The target is formate dehydrogenase subunit delta from Spongiibacteraceae.

Target sequence: MTNVTTNTLDSAEHLVRMANSIAENLRHGASSDSDAAQQVAHHLRRFWAGSMKTQLKQYVLAGGQGLSDVARQAIDLIG

Starting nanobody, numbered sequentially along the chain: EVQLVESGGGLVQAGDSLRLSCTASGRISSTSVTAWFRQAPGKEREFVSVIISFINYTDYADSVRGRFSISADSAKNTVYLQMNSLKPEDTAVYYCAVLQDYGSMTDDFEGSFDHWGQGTQVTVSS

The two are predicted to dock like this:
């Protein structure tokens, strides 16, 4: 990770941690990872600004390091 | 319209504990973000801790993880920072900051915050 890539990852770090936390919280009440991912996707569509969703999608395209499986699935679902 | 007042700072010995409070006057959204930042003399301001009660999220800078704890009392419009096992390097002015809508956070995390307190001095002596 270079300074440019590191700055991008550092800037997105809070978004990644928030997405993972939301995924963990919603997984507790879900019947499966797939069900949890749908609930996380619904939350992101409802509450996150377009710029936040775009940043997180771009982060996934760059490799998505640190995202939980459920969080990654949710980001894929929001398109 | 929102005003933030930090309190609880002071002079303590290394190893002591201290609890900071950040009380908001005015309207605070249910989706608000509250964070603590600190600035030591001659250094850039740095992130310390964040709470977003709406999504049950807290996080900490690596330098304070395991020693500091952030919590909220929504009835009092107050966020607390419990600081345990204090070290001289924790000496700084501590600022609380609020972003009214967590969904508006940008890639400039610190720059996203709309409202800032005046700060409270914490000094940790050997």

Nothing here was measured: the structures and binding outcomes all come from computational prediction.

## Design 1: Y57I + Y102W

The binder's Y57, in CDR2, rests against target R17, M18 and S21. Its Y102, in CDR3, touches target M18, F47 and W48 and hydrogen bonds to H43 and W48. By the model's reckoning, Y57I + Y102W is a far weaker binder than the starting design, which remains the running best.

No reliable binding pose emerges. Isoleucine removes an aromatic ring, and tryptophan adds bulk while dropping a hydroxyl, so either could be responsible.

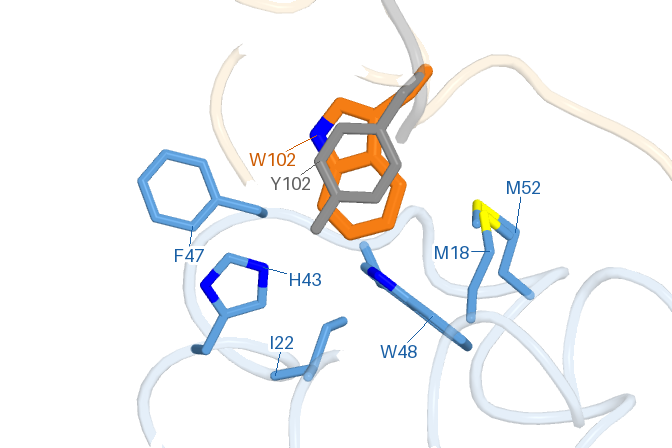
Y102W overlaid on the earlier pose, with the old side chain gray, the new one orange and target residues including H43, F47 and W48 blue. Dashes in these pictures mark polar contacts in a single prediction; the description keeps to bonds found in a majority of the models.

## Design 2: F54M + D107E

In CDR2, F54 lies against target H43 and F47. In CDR3, D107 touches target Q55 and has a backbone hydrogen bond with S11. Next to the running best, F54M + D107E is predicted to bind about equally well, and it is not carried forward.

M54 keeps only target F47, while binder Y102 gains packing against target H43. E107 trades the old contacts for a hydrogen bond to target S51. These gains and losses may roughly cancel.

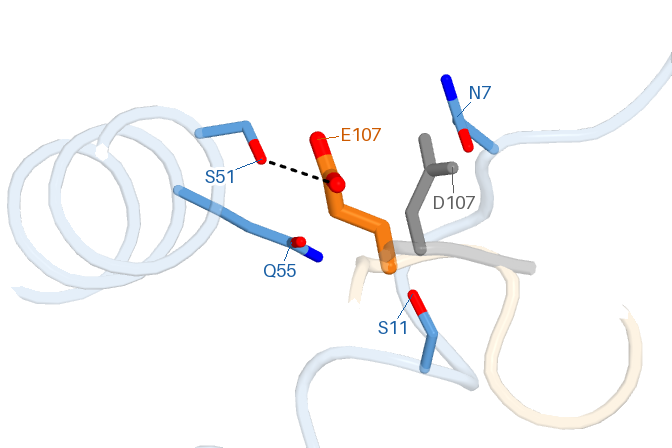
D107E with target N7, S11, S51 and Q55.

## Design 3: Y57V + Y102M

Valine replaces the tyrosine over target R17, M18 and S21, and methionine replaces the one bonded to target H43 and W48. The modelled interface binds far worse than that of the running best.

The variant cannot be placed with confidence. Both new side chains are hydrophobic, suggesting that at least one site needs more than a greasy surface.

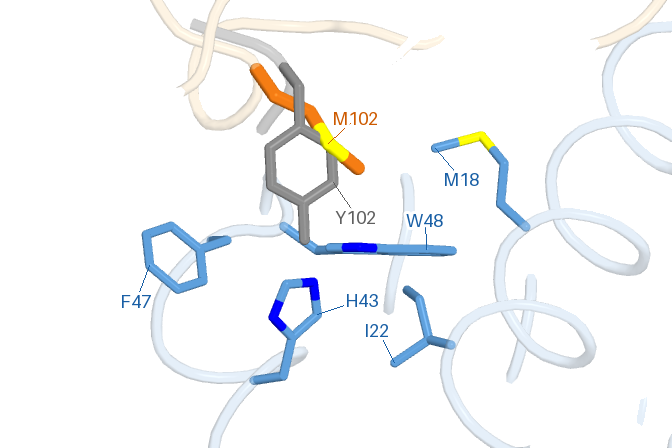
Y102M with target M18, H43, F47 and W48.

## Design 4: I55Y + Y102I

The binder's I55, in CDR2, touches target M18 and I22 and has a backbone hydrogen bond with N25. Here it swaps residue types with Y102, the partner of target H43 and W48. The resulting binder is expected to stick far worse than the running best.

Its pose is uncertain. Isoleucine cannot supply the side-chain hydrogen bonds of Y102, and a tyrosine at 55 may crowd the target helix.

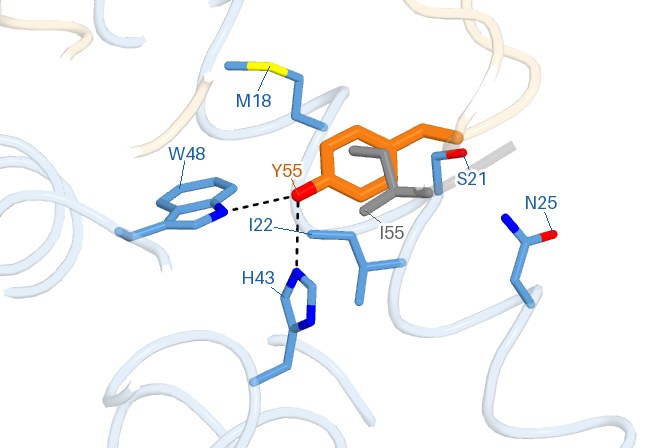
I55Y with target M18, S21, I22 and N25.

## Design 5: Y57P + D59R

Both of these CDR2 residues touch target R17, with D59 forming a salt bridge to it. The model makes Y57P + D59R a much weaker binder than the running best.

There is no dependable pose to inspect. Arginine probably turns attraction to R17 into repulsion, while proline removes a ring that packs on the target and may distort the backbone.

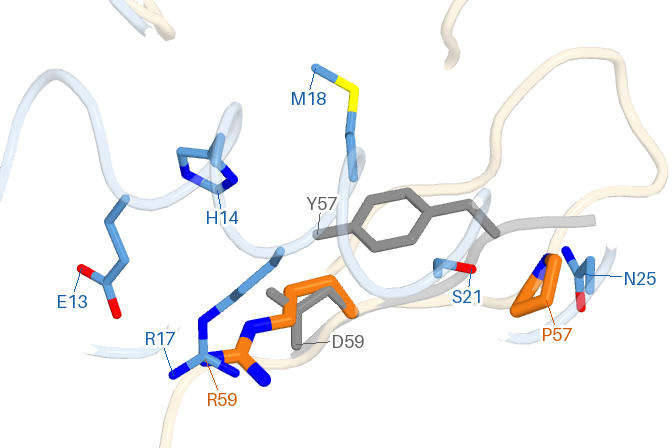
Y57P + D59R overlaid on the earlier pose, with target H14, R17, M18 and S21.

## Design 6: Y102K + S104M

Lysine takes the place of the ring beside target M18, F47 and W48. Nearby in CDR3, methionine replaces S104, which only grazes target A49 and M52. Compared with the running best, predicted binding is far worse.

The model settles on no clear arrangement. Burying a charge among those largely nonpolar residues is likely costly, though S104M may contribute too.

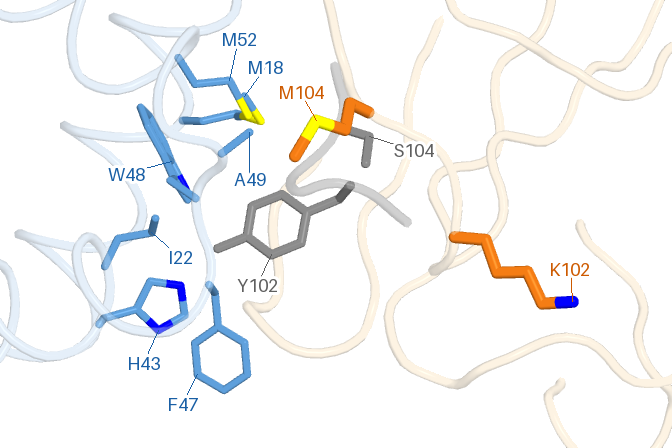
Y102K + S104M overlaid on the earlier pose, with target F47, W48, A49 and M52.

## Design 7: N56D + F109A

N56 in CDR2 just brushes target S21 and N25, while F109 in CDR3 leans on target H14. For N56D + F109A, the computed interface binds worse than that of the running best.

The new contacts are uncertain. Alanine is probably too short to cover H14, but the added charge at 56 could also matter.

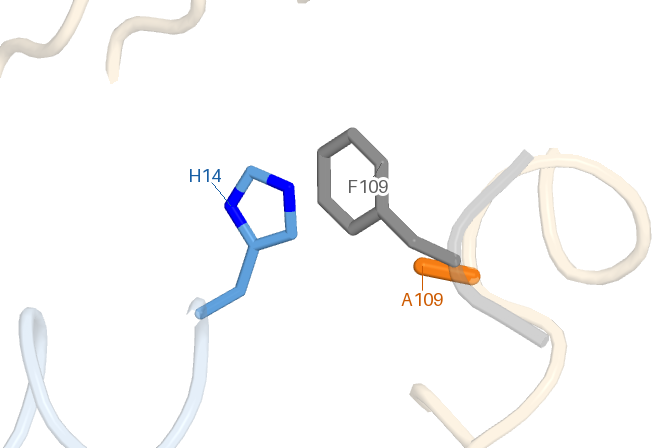
F109A overlaid on the earlier pose, with target H14.

## Design 8: Y102H + D107G

Histidine puts a smaller ring where Y102 reaches target H43 and W48. Glycine removes the D107 side chain near target S11 and Q55. The binder bearing both is predicted to stick far worse than the running best.

No trustworthy pose results. Histidine may fall short of tyrosine's hydrogen-bond partners, and glycine may loosen CDR3.

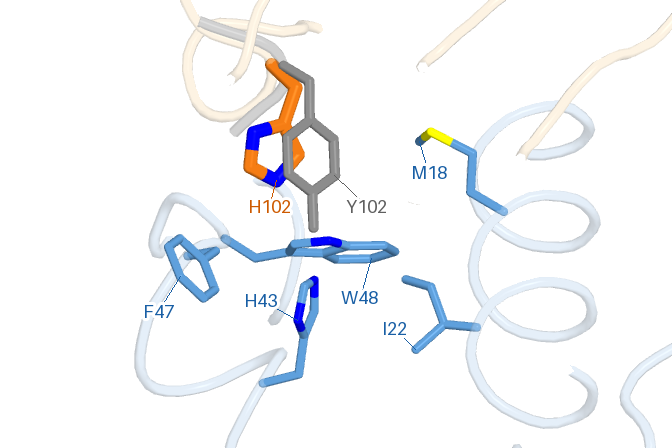
Y102H overlaid on the earlier pose, with target H43, F47 and W48.

## Design 9: Y102D + F109H

Two CDR3 aromatics become more polar: Y102, beside target M18, F47 and W48, and F109, beside target H14. By the model's estimate, this is a far weaker binder than the running best.

Its placement is unresolved. A short, charged aspartate seems poorly suited to replacing a ring among nonpolar neighbors, although its effect cannot be separated from that of F109H.

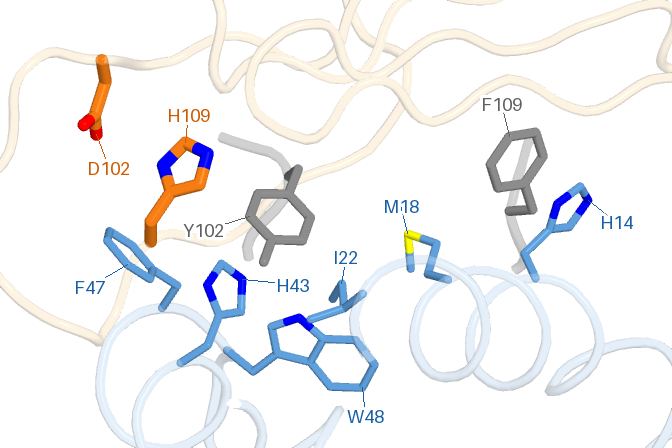
Y102D + F109H overlaid on the earlier pose, with target H14, M18, H43 and W48.

## Design 10: Y57E + F109L

Glutamate replaces the tyrosine lying across target R17, M18 and S21, and leucine replaces the phenylalanine on target H14. Next to the running best, the variant is expected to bind far worse.

Glutamate could in principle pair with R17, but no convincing pose appears. Broad packing at 57 may matter more than charge, or the ring at 109 may be missed.

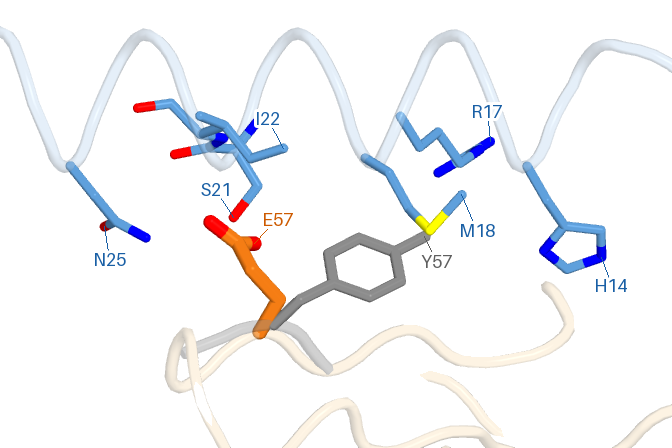
Y57E overlaid on the earlier pose, with target R17, M18 and S21.

## Design 11: Y57F + G103Y

Y57F removes the hydroxyl from the ring on target R17, M18 and S21. G103Y adds a large side chain where the CDR3 backbone hydrogen bonds to the backbone of target A49. The predicted interface binds worse than that of the running best.

Without a firm pose, the cause stays open. Tyrosine may be too bulky at 103, which is much the more drastic of the two substitutions.

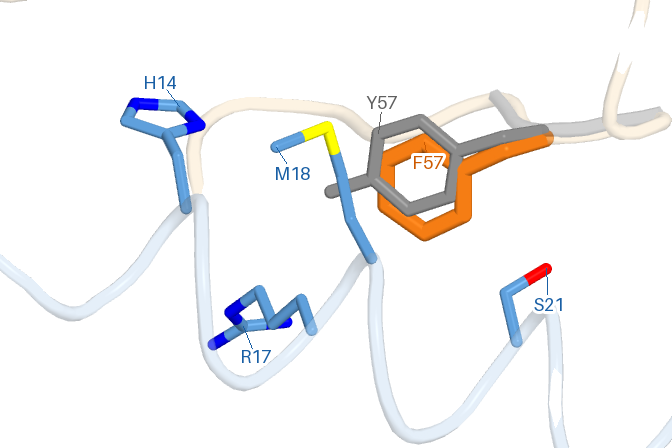
Y57F overlaid on the earlier pose, with target H14, R17, M18 and S21.

## Design 12: F54Y + N56H

F54, against target H43 and F47, gains a hydroxyl. N56, at the fringe of target S21 and N25, becomes histidine. In the model, this binder sticks worse than the running best.

Y54 keeps target F47 but loses H43, and H56 remains peripheral. M54 also lost H43 in design 2, but there other contacts appeared, which may explain the difference.

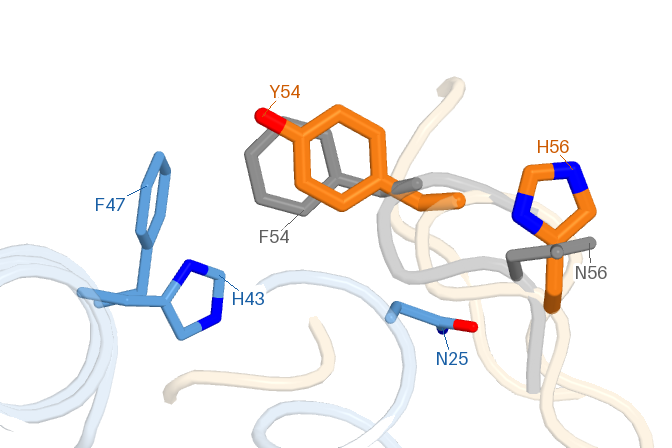
F54Y + N56H with target N25, H43 and F47.

## Design 13: Y57E + Y102R

Both tyrosines touching target M18 become charged, with glutamate near target R17 and arginine near H43 and W48. The model rates this a far weaker binder than the running best.

It finds no secure pose. Arginine can donate hydrogen bonds, but charged groups on both sides of M18 probably suit that nonpolar surface poorly.

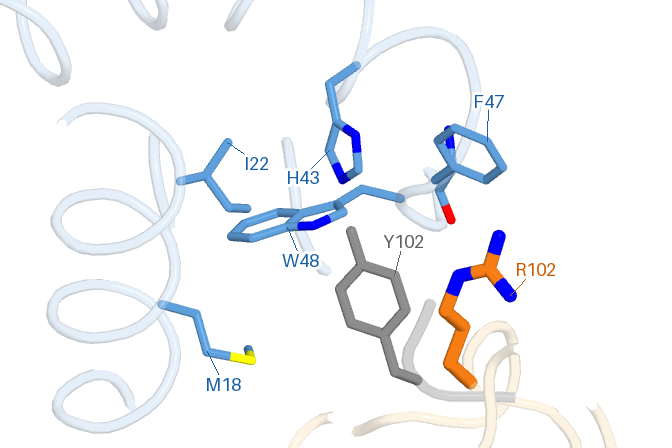
Y102R overlaid on the earlier pose, with target M18, H43 and W48.

## Design 14: Y102I + T106L

Isoleucine replaces the tyrosine bonded to target H43 and W48, and leucine replaces T106, a CDR3 residue that scarcely reaches target Q55. Against the running best, computed binding is far worse.

The contacts cannot be read reliably. Since T106 contributes little contact, the loss of Y102's ring and hydroxyl is the likelier cause.

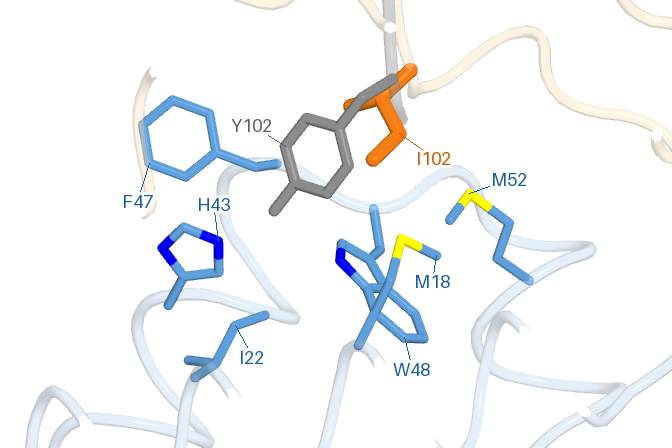
Y102I overlaid on the earlier pose, with target M18, H43, F47 and W48.

## Design 15: M105Y + D108P

In CDR3, M105 sits against target M18 and M52, while D108 has no lasting target contact. For M105Y + D108P, the interface is predicted to bind better, and this design becomes the running best.

Y105 packs against target H14 and M18 and forms a backbone hydrogen bond with H14. P108 also meets H14, and binder T106 now covers target M52. In exchange, the binder's framework F47 and its F109 leave H14, and Y102 loses its packing on target F47.

Proline may stiffen the loop while tyrosine offers the helix a broader surface, but neither substitution is tested alone.

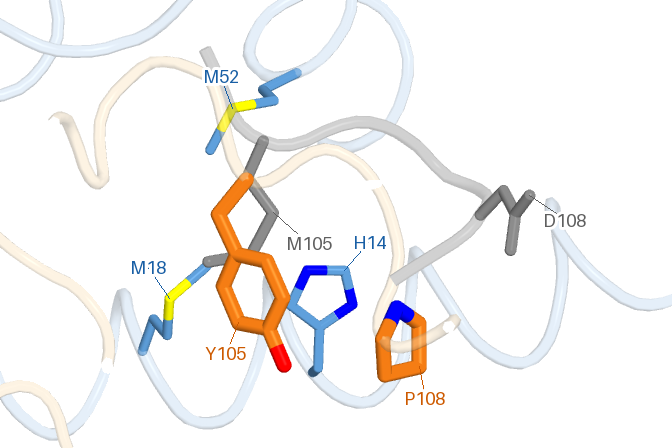
M105Y + D108P with target H14, M18 and M52.

## Design 16: Y57F + G103A

On top of M105Y + D108P, the ring over target R17, M18 and S21 loses its hydroxyl, and the glycine bonded to target A49 gains a methyl group. This binder is predicted to stick better than the running best, and both substitutions are kept.

The pose shifts. F57 adds target H14 to its contacts, D59 touches and hydrogen bonds to H14, and Y102 regains target F47. A103 gives up the A49 bond and only skims target F47. Also lost are I55's packing on target M18, Y102's packing on W48 and Y105's backbone bond with H14.

Closer engagement of H14 by CDR2 may outweigh those losses. Design 11 also carried Y57F, so the different result probably reflects the smaller residue at 103, the remodelled CDR3, or both.

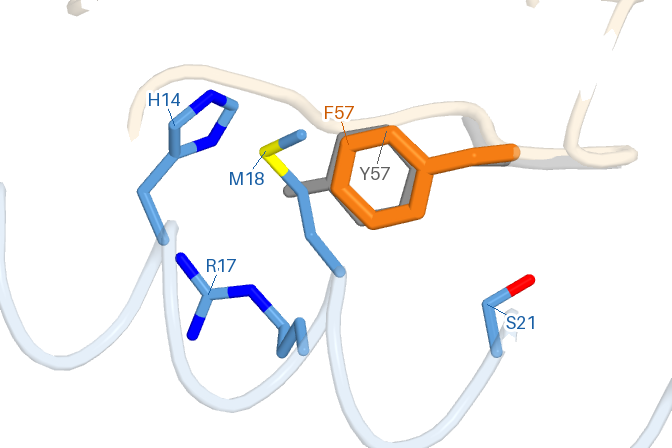
Y57F with target H14, R17, M18 and S21.

## What this target wants

The overall best is design 16, carrying Y57F + G103A + M105Y + D108P. Its interface is modelled with confidence, and it is predicted to bind far better than the starting nanobody.

Final sequence: EVQLVESGGGLVQAGDSLRLSCTASGRISSTSVTAWFRQAPGKEREFVSVIISFINFTDYADSVRGRFSISADSAKNTVYLQMNSLKPEDTAVYYCAVLQDYASYTDPFEGSFDHWGQGTQVTVSS

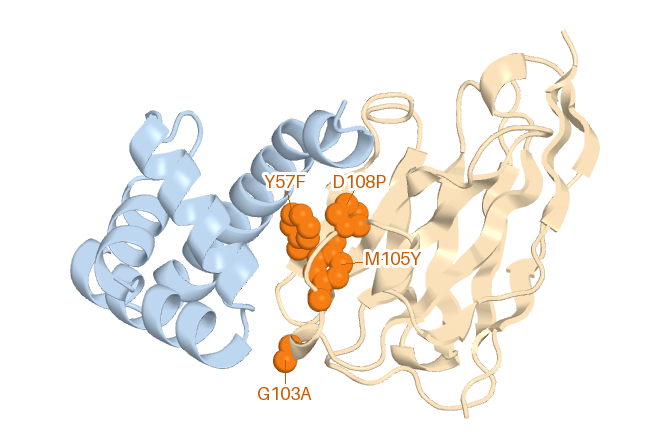
The final complex, with the target pale blue, the binder pale orange and the substituted side chains as orange spheres.

The predictions favor a binder that covers two neighboring patches. At target H43, F47 and W48, they favor phenylalanine at binder position 54 and tyrosine at 102, whose ring packs while its hydroxyl can hydrogen bond. Every design replacing Y102 fares far worse in the model, though each carries a second substitution.

Along the target helix from H14 to I22, they favor an aromatic ring at 57 and an acidic residue at 59 to pair with R17. Binder I55 covers target I22 and, like N56, has a backbone hydrogen bond with S21. From CDR3, Y105 hydrogen bonds to target H14 and rests on M18, P108 packs against H14, and T106 covers M52. The favored substitutions are supported as pairs: Y105 with P108, and F57 with a small alanine at 103.

The predictions argue against replacing Y102 or removing the aromatic ring at 57 and, more tentatively, against a positive charge at 59 or a bulky side chain at 103.